# Mutating a nanobody against a DUF4318 domain-containing protein

The target, a DUF4318 domain-containing protein from Bacillota: MAIFKKEVFNMFSKDRFVIELDDRYFNQKDLINAACGYLNNQGKKCEIVNIYTLLIDGKKYSATERNLNMGGVPLQQVIVKEIKN

The starting nanobody, numbered sequentially rather than by an antibody scheme: QLQLVETGGGLVKPGGSLRLSCVVSGFSVYLYRMAWVRQAPGKELEWVSDIIALIDETYYADSVKGRFTISTDNAKNTLYLQMSSLKPEDTAVYYCARRDVGEPNRYAYWGQGTQVTVSS

Predicted starting complex, target first:
């Protein structure tokens, strides 16, 4: 089950969100493809610009991995952060 | 054929500075997440810093924030680590690597390393 979360960086005054996909991915291309597919399934218009960049509803976002140590198997997250001009 | 070659290590006094270089052939440092990792004697590998030049993003371990700066020269296909305010605990072999995903500290390709020794 994929989970969508919104995070706010006080220092940067911009939003980012977190995707937790159903599967674990072992290369960036597969990870970003899965994240983009998830967002499309949620009703967003998502396209891959490059292996670290998504276009979501007309705005560019970076897509990078974060692993949270949960006392066992790390939780693989995709941090989706808006790229400002 | 992929090759990563680290240079610039040496002996420095506490408070000193060094710049490490990693010359890469076989792939572009601009297009992939690149990392510096280090291993002190008898210790496990420790992640130091990442850069994703393609999206202009850098990341640092808490232990080196404010003292180390990661950068690339994409025309020379070279990764750098500028180290300042060096401490004895920074003593380690420093490796340049291409980082992958799926596991914490997953690295696809490695250099041979360069020794940094911080000692009075």
């Amino acid at each position: 089950m994929a989970i969508f979360k919104k995070e706010v960086f006080n220092m940067f005054s911009k939003d980012r969100f977190v995707i937790e996909l159903d599967d674990r991915y072992f290369n960036q291309k597969d990870l970003i493809n899965a994240a983009c597919g998830y967002l499309n399934n949620q009703g967003k218009k998502c396209e891959i610009v490059n292996i670290y960049t998504l276009l979501i509803d007309g705005k560019k976002y970076s897509a990078t991995e974060r692993n949270l140590n949960m006392g066992g198997v790390p939780l693989q997250q995709v941090i989706v952060k808006e790229i400002k001009n | 054929q992929l090759q990563l070659v680290e240079t610039g290590g040496g002996l420095v006094k506490p408070g000193g500075s060094l710049r490490l270089s990693c010359v890469v052939s076989g792939f572009s440092v601009y297009l992939y997440r690149m990392a510096w990792v280090r291993q002190a004697p008898g210790k496990e590998l420790e992640w130091v810093s990442d850069i994703i030049a393609l999206i202009d993003e850098t990341y640092y371990a808490d232990s080196v924030k404010g003292r180390f700066t990661i950068s690339t020269d994409n025309a020379k296909n070279t990764l750098y680590l500028q180290m300042s305010s060096l401490k004895p605990e920074d003593t380690a072999v420093y490796y340049c690597a291409r980082r992958d995903v799926g596991e914490p500290n997953r690295y696809a390709y490695w250099g041979q390393g360069t020794q940094v020794t911080v000692s009075s």

All structures and outcomes here are computed predictions, and none has been tested by experiment.

## Round 1: isoleucine 52 to leucine

What happens when Ile52, in the binder's CDR2 loop, becomes its isomer leucine?

Result: Predicted affinity falls, and the starting design remains the running best. Ile52 rests against target Tyr52, while the leucine variant cannot be placed reliably on the target. The two side chains differ only in branching, which suggests that shape matters here.

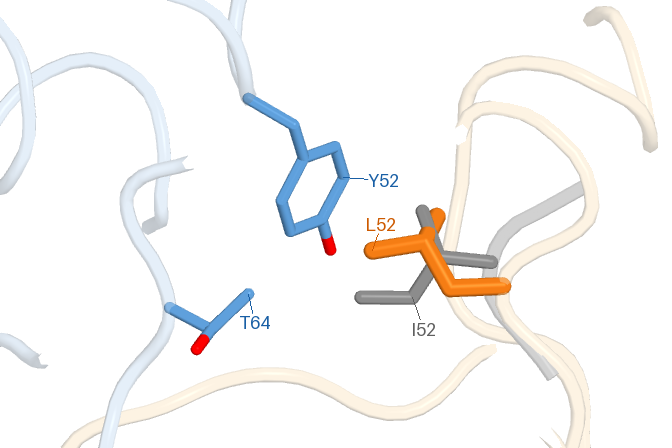
Isoleucine 52 to leucine, with the old side chain in gray, the new one in orange, and target Tyr52 and Thr64 in blue. These views use one predicted model apiece and draw its polar contacts as dashes; the discussion ignores those that don't recur across predictions.

## Round 2: isoleucine 55 to methionine, valine 101 to alanine

How does the binder fare with a flexible methionine in CDR2 and a small alanine in CDR3?

Result: It scores far below the running best and is set aside. Ile55 lay against target Tyr52, and Val101 against target Phe26, Asn27 and Glu65. The variant has no dependable binding position. Alanine may leave too little surface for packing, though either mutation could be responsible.

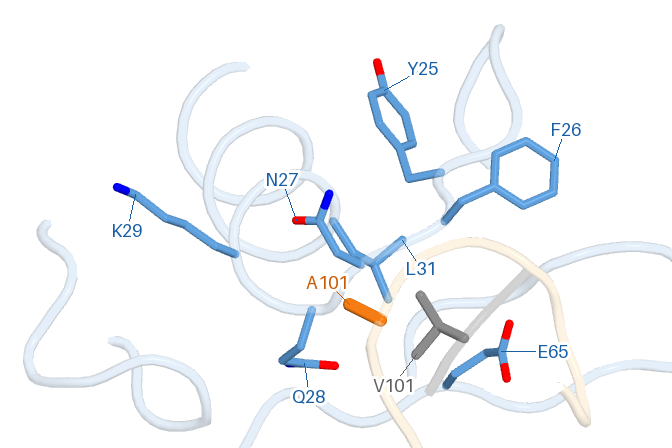
Valine 101 to alanine, overlaid on the earlier pose near target Phe26, Asn27 and Glu65.

## Round 3: valine 101 to isoleucine, glycine 102 to leucine

What if two neighbouring CDR3 residues both grow?

Result: The variant is predicted to bind far worse and is dropped. Beside the packing of Val101, the Gly102 backbone made hydrogen bonds to target Arg24 and Glu65. A leucine might crowd that close approach, but the new pose is uncertain and the two mutations cannot be judged separately.

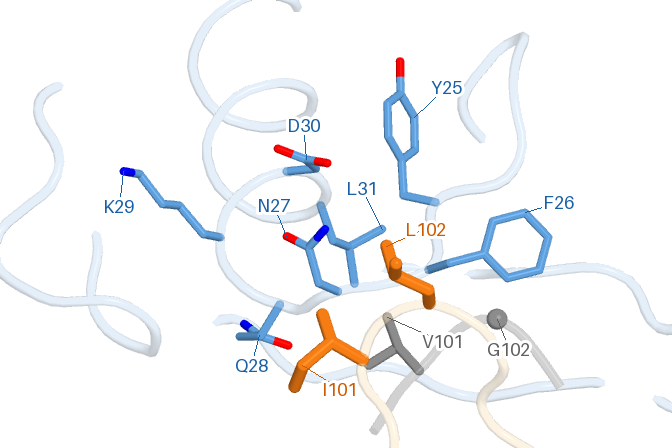
Valine 101 to isoleucine and glycine 102 to leucine, overlaid on the earlier pose near target Tyr25 through Leu31.

## Round 4: valine 101 to phenylalanine, glutamate 103 to tyrosine

What do two aromatic rings do in CDR3?

Result: Predicted affinity rises, and this design becomes the running best. Phe101 keeps valine's contacts with target Phe26, Asn27 and Glu65 and also reaches target Tyr25, Gln28 and Leu31. Tyr103 settles against target Phe26, which glutamate only grazed.

Elsewhere, binder Leu31 takes over from binder Arg33 in making a backbone hydrogen bond to target Tyr52. Arg33 now bonds to the backbone of target Glu65, and binder Ile52 meets target Thr64. The rings plausibly bury more surface around target Phe26, but the gain belongs to the pair.

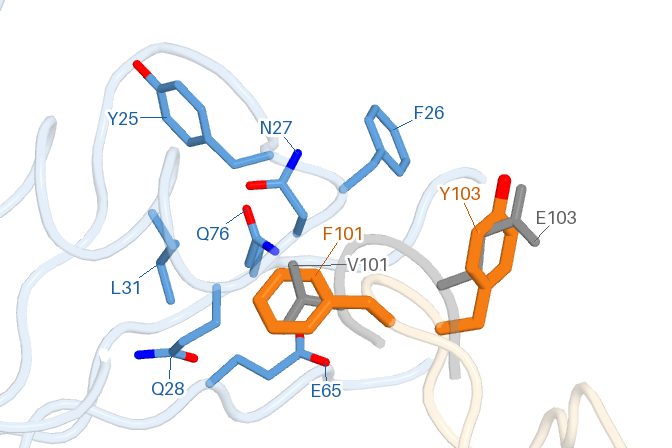
Valine 101 to phenylalanine and glutamate 103 to tyrosine, with target Tyr25 through Gln28, Leu31 and Glu65.

## Round 5: aspartate 100 to glutamine

Does it matter if this CDR3 acid becomes a neutral amide?

Result: The mutation is predicted to stabilize the complex and joins the running best. Both side chains only brush target Glu65, and binder Arg33 loses its bond to that residue's backbone, so the contacts do not explain the gain. Removing a negative charge near a glutamate may ease repulsion.

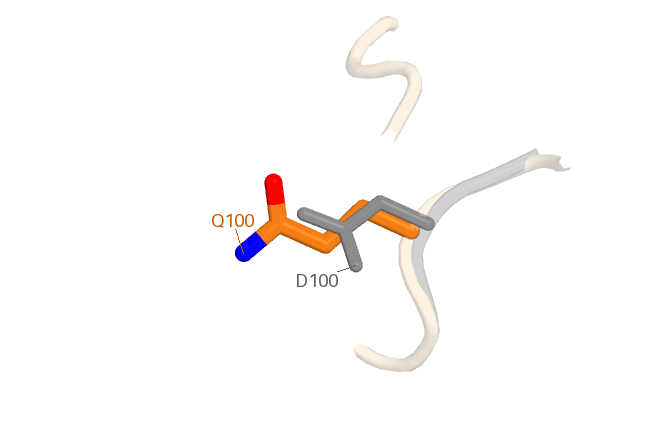
Aspartate 100 to glutamine, with no target residue near enough to be drawn.

## Round 6: tyrosine 32 to glycine, isoleucine 52 to phenylalanine

What follows when CDR1 gives up a ring and CDR2 takes one on?

Result: The design scores below the running best and is not kept. Tyr32 skimmed target Tyr52, while glycine makes no lasting contact. Phe52 leans on target Arg66 instead of Tyr52 and Thr64, and the binder shifts. Its Leu31 trades a backbone hydrogen bond to target Tyr52 for packing, its Ile55 leaves that tyrosine, and its Glu57 loses a hydrogen bond to target Ser62. These losses probably outweigh the new contacts.

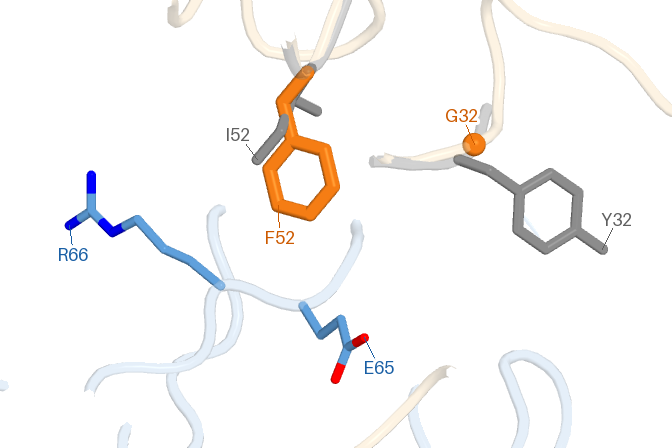
Tyrosine 32 to glycine and isoleucine 52 to phenylalanine, with the old binder overlaid on the new pose near target Glu65 and Arg66.

## Round 7: glutamate 57 to glutamine, tyrosine 103 to asparagine

How do amides serve at these CDR2 and CDR3 positions?

Result: Predicted affinity falls sharply, so the running best stands. In that design, Glu57 hydrogen-bonds to target Ser62, and Tyr103 lightly touches target Arg24, Phe26, Asn67 and Pro74. The variant finds no convincing pose, leaving open whether the lost charge or the lost ring matters more.

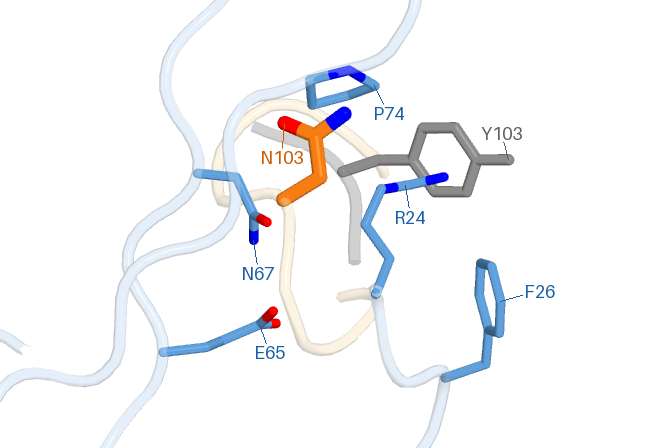
Tyrosine 103 to asparagine, overlaid on the earlier pose near target Arg24, Phe26, Asn67 and Pro74.

## Round 8: leucine 54 to serine, proline 104 to arginine

What if a nonpolar residue turns polar in both CDR2 and CDR3?

Result: The pair is predicted to destabilize the complex greatly and is discarded. Leu54 sat against target Tyr52, and Pro104 against target Asn67 and Pro74. Serine offers less hydrophobic surface and arginine lacks proline's rigidity, but without a trustworthy pose these remain possible causes only.

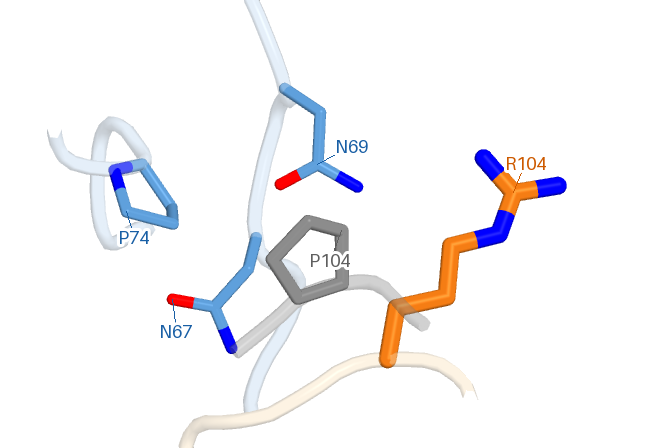
Proline 104 to arginine, beside target Asn67, Asn69 and Pro74.

## Round 9: arginine 33 to proline, phenylalanine 101 to valine

How does a proline in CDR1 combine with a return to valine in CDR3?

Result: The combination scores far below the running best, which is unchanged. Pro33 presses on target Tyr52, which arginine hardly reached. Val101 holds target Phe26, Asn27 and Gln28 but gives up Tyr25, Leu31 and Glu65.

The pose also moves. Binder Tyr32 gains packing with target Ile51 and Tyr52, and binder Ile55 with target Lys81. Meanwhile, target Tyr52 loses its backbone bond with binder Leu31 and its packing with binder Ile52 and Ile55. The smaller footprint at 101 may contribute, though this round cannot isolate it.

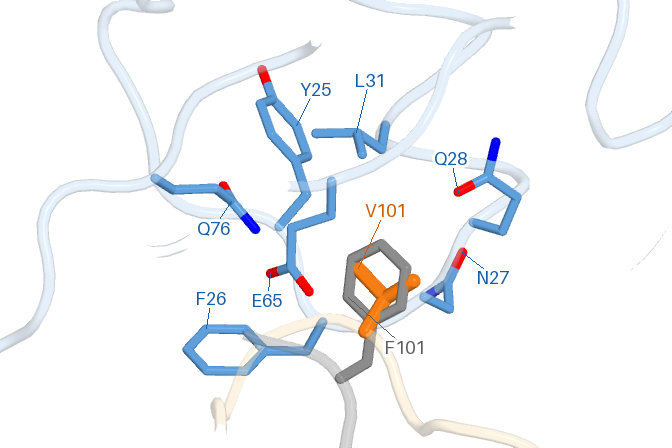
Phenylalanine 101 to valine, with target Tyr25 through Gln28, Leu31 and Glu65.

## Round 10: glutamate 57 to histidine, tyrosine 59 to phenylalanine

What comes of exchanging an acid for histidine and removing a hydroxyl in CDR2?

Result: The variant is predicted to bind much worse, and neither mutation is kept. His57 merely grazes target Ser62, where glutamate made a hydrogen bond. Neither ring at 59 touches the target consistently. The visible loss is at 57, although an indirect effect from 59 is possible.

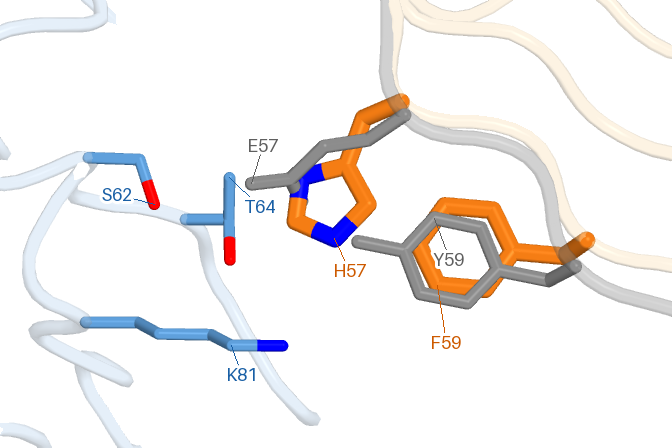
Glutamate 57 to histidine and tyrosine 59 to phenylalanine, near target Ser62, Thr64 and Lys81.

## Round 11: glutamate 57 to glutamine, proline 104 to threonine

How does glutamine in CDR2 fare alongside threonine in CDR3?

Result: Predicted affinity falls steeply, and the pair is dropped. Gln57 preserves the hydrogen bond to target Ser62. Thr104 bonds to the backbone of target Asn67, replacing proline's packing against target Asn67 and Pro74. Hydrogen bonds alone seem insufficient, so the charge at 57, the ring at 104 or both may matter.

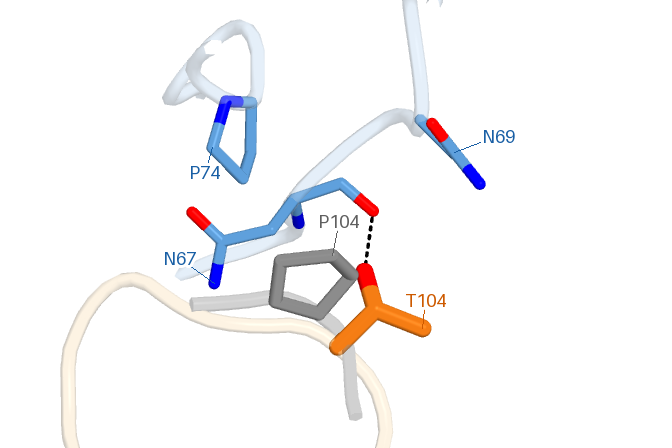
Proline 104 to threonine, beside target Asn67, Asn69 and Pro74.

## Round 12: leucine 31 to glutamine, isoleucine 52 to valine

What is the effect of a more polar side chain in CDR1 and a shorter one in CDR2?

Result: This design scores below the running best and is set aside. Binder Gln31 retains the backbone hydrogen bond to target Tyr52 but loses leucine's contact with target Ile51. Binder Val52 still meets target Tyr52 but no longer Thr64. Thinner packing is a likely explanation.

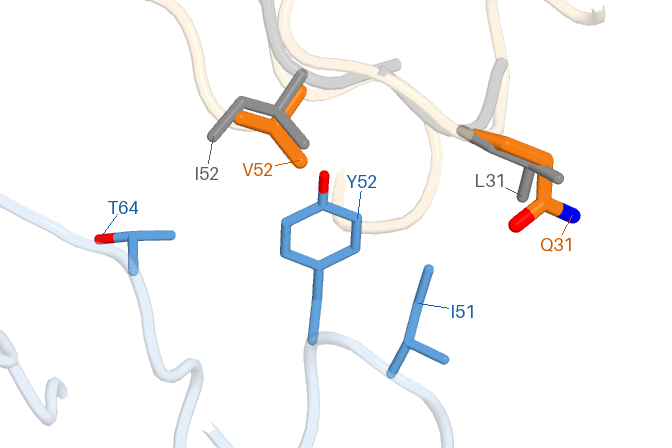
Leucine 31 to glutamine and isoleucine 52 to valine, with target Ile51, Tyr52 and Thr64.

## Round 13: tyrosine 32 to histidine, phenylalanine 101 to valine

What if valine returns to CDR3 with a histidine in CDR1?

Result: A large fall in predicted affinity leaves the running best in place. His32, like tyrosine, only skims target Tyr52, and binder Leu31 loses its backbone bond to that residue. Val101 again misses target Tyr25, Leu31 and Glu65. The echo of round 9 suggests that this patch prefers the larger side chain.

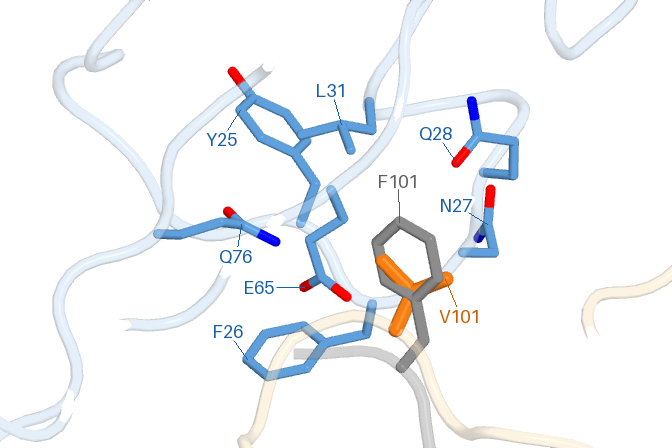
Phenylalanine 101 to valine, among target Tyr25, Phe26, Asn27, Gln28, Leu31 and Glu65.

## Round 14: leucine 54 to tyrosine, glutamine 100 to arginine

How does the complex respond to a ring in CDR2 and a positive charge in CDR3?

Result: The mutations are predicted to destabilize it strongly and are not carried forward. Leu54 lay against target Tyr52, while Gln100 scarcely touched target Glu65. Arginine could in principle pair with that glutamate, but no reliable pose emerges to show it. Either larger side chain may be hard to accommodate.

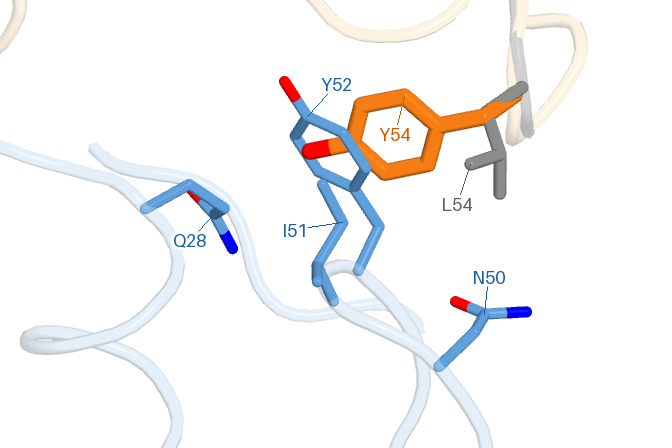
Leucine 54 to tyrosine, overlaid on the earlier pose near target Gln28, Asn50, Ile51 and Tyr52.

## Round 15: glycine 102 to glutamine

What happens when this CDR3 glycine alone acquires a side chain?

Result: The design is predicted to bind far worse, so glycine stays. Its backbone hydrogen-bonds to target Arg24 and Glu65, whereas the variant's placement is unresolved. As may also be true of leucine in round 3, a side chain probably obstructs this approach or disfavors the backbone shape it needs.

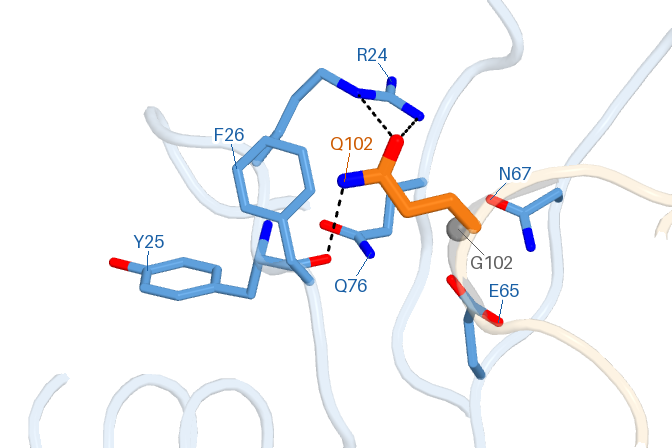
Glycine 102 to glutamine, near target Arg24, Phe26, Glu65 and Asn67.

## Round 16: tyrosine 32 to histidine, arginine 33 to proline

What do these two CDR1 mutations do together?

Result: Predicted affinity rises, and both enter the running best. His32 brushes target Tyr52 as tyrosine did, while Pro33 grazes target Thr64 and Glu65 where arginine grazed Tyr52 and Glu65. Such faint contacts explain little.

More changes nearby. Binder Leu31 exchanges its backbone bond to target Tyr52 for packing, binder Ile52 gains target Arg66, and binder Leu54 gains target Ser62. Binder Ile52 and Ile55 both leave target Tyr52. The pair may therefore act by reseating the loops. Each mutation fared badly alongside valine 101, which adds to the suspicion that valine drove those losses.

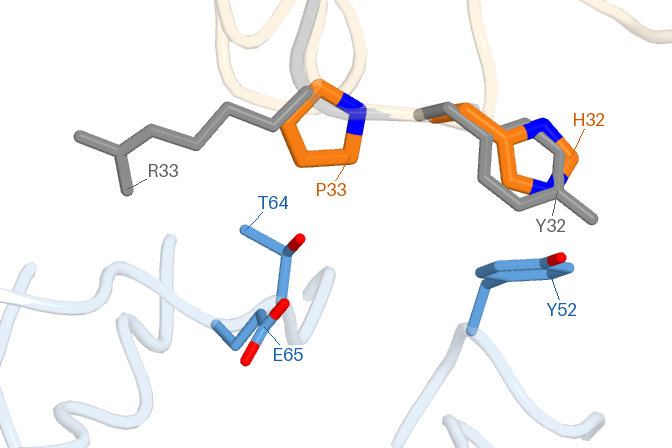
Tyrosine 32 to histidine and arginine 33 to proline, with the old binder overlaid on the new pose near target Tyr52, Thr64 and Glu65.

## The final design

The round 16 design is the best overall, carrying His32, Pro33, Gln100, Phe101 and Tyr103. It scores far above the start, and its interface is modelled with confidence.

Its sequence: QLQLVETGGGLVKPGGSLRLSCVVSGFSVYLHPMAWVRQAPGKELEWVSDIIALIDETYYADSVKGRFTISTDNAKNTLYLQMSSLKPEDTAVYYCARRQFGYPNRYAYWGQGTQVTVSS

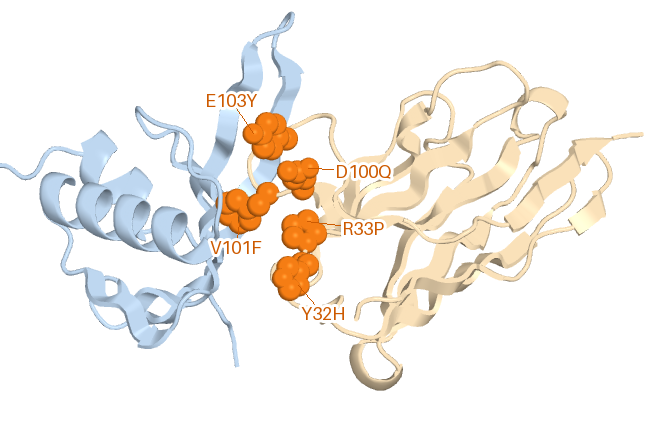
The whole final complex, with the target in pale blue, the binder in pale orange and the side chains that differ from the start as orange spheres.

## What does this target want from a binder?

In CDR3, the predictions favor a large aromatic residue at 101, spanning target Tyr25 through Gln28, Leu31 and Glu65. Glycine at 102 brings its backbone to target Arg24 and Glu65. Tyrosine at 103 lies against target Phe26, and proline at 104 against target Asn67 through Asn69 and Pro74. At 100, neutral glutamine is preferred to aspartate.

In CDR1 and CDR2, they favor aliphatic packing: binder Leu31 and Leu54 on target Tyr52, binder Ile52 on target Thr64 and Arg66, and binder Ile55 on target Thr64, Ile79 and Lys81. An acid appears to suit 57, where glutamate forms salt bridges with target Arg16 and Lys81 in the final model. Binder Tyr59 also meets target Arg66, and binder His32 and Pro33 help as a pair, apparently indirectly.

The predictions argue most directly against replacing binder Gly102 or putting leucine at 52. Every variant that shrank 101 or replaced Leu54, Glu57 or Pro104 also scored far lower, though always with a second mutation that may share the blame.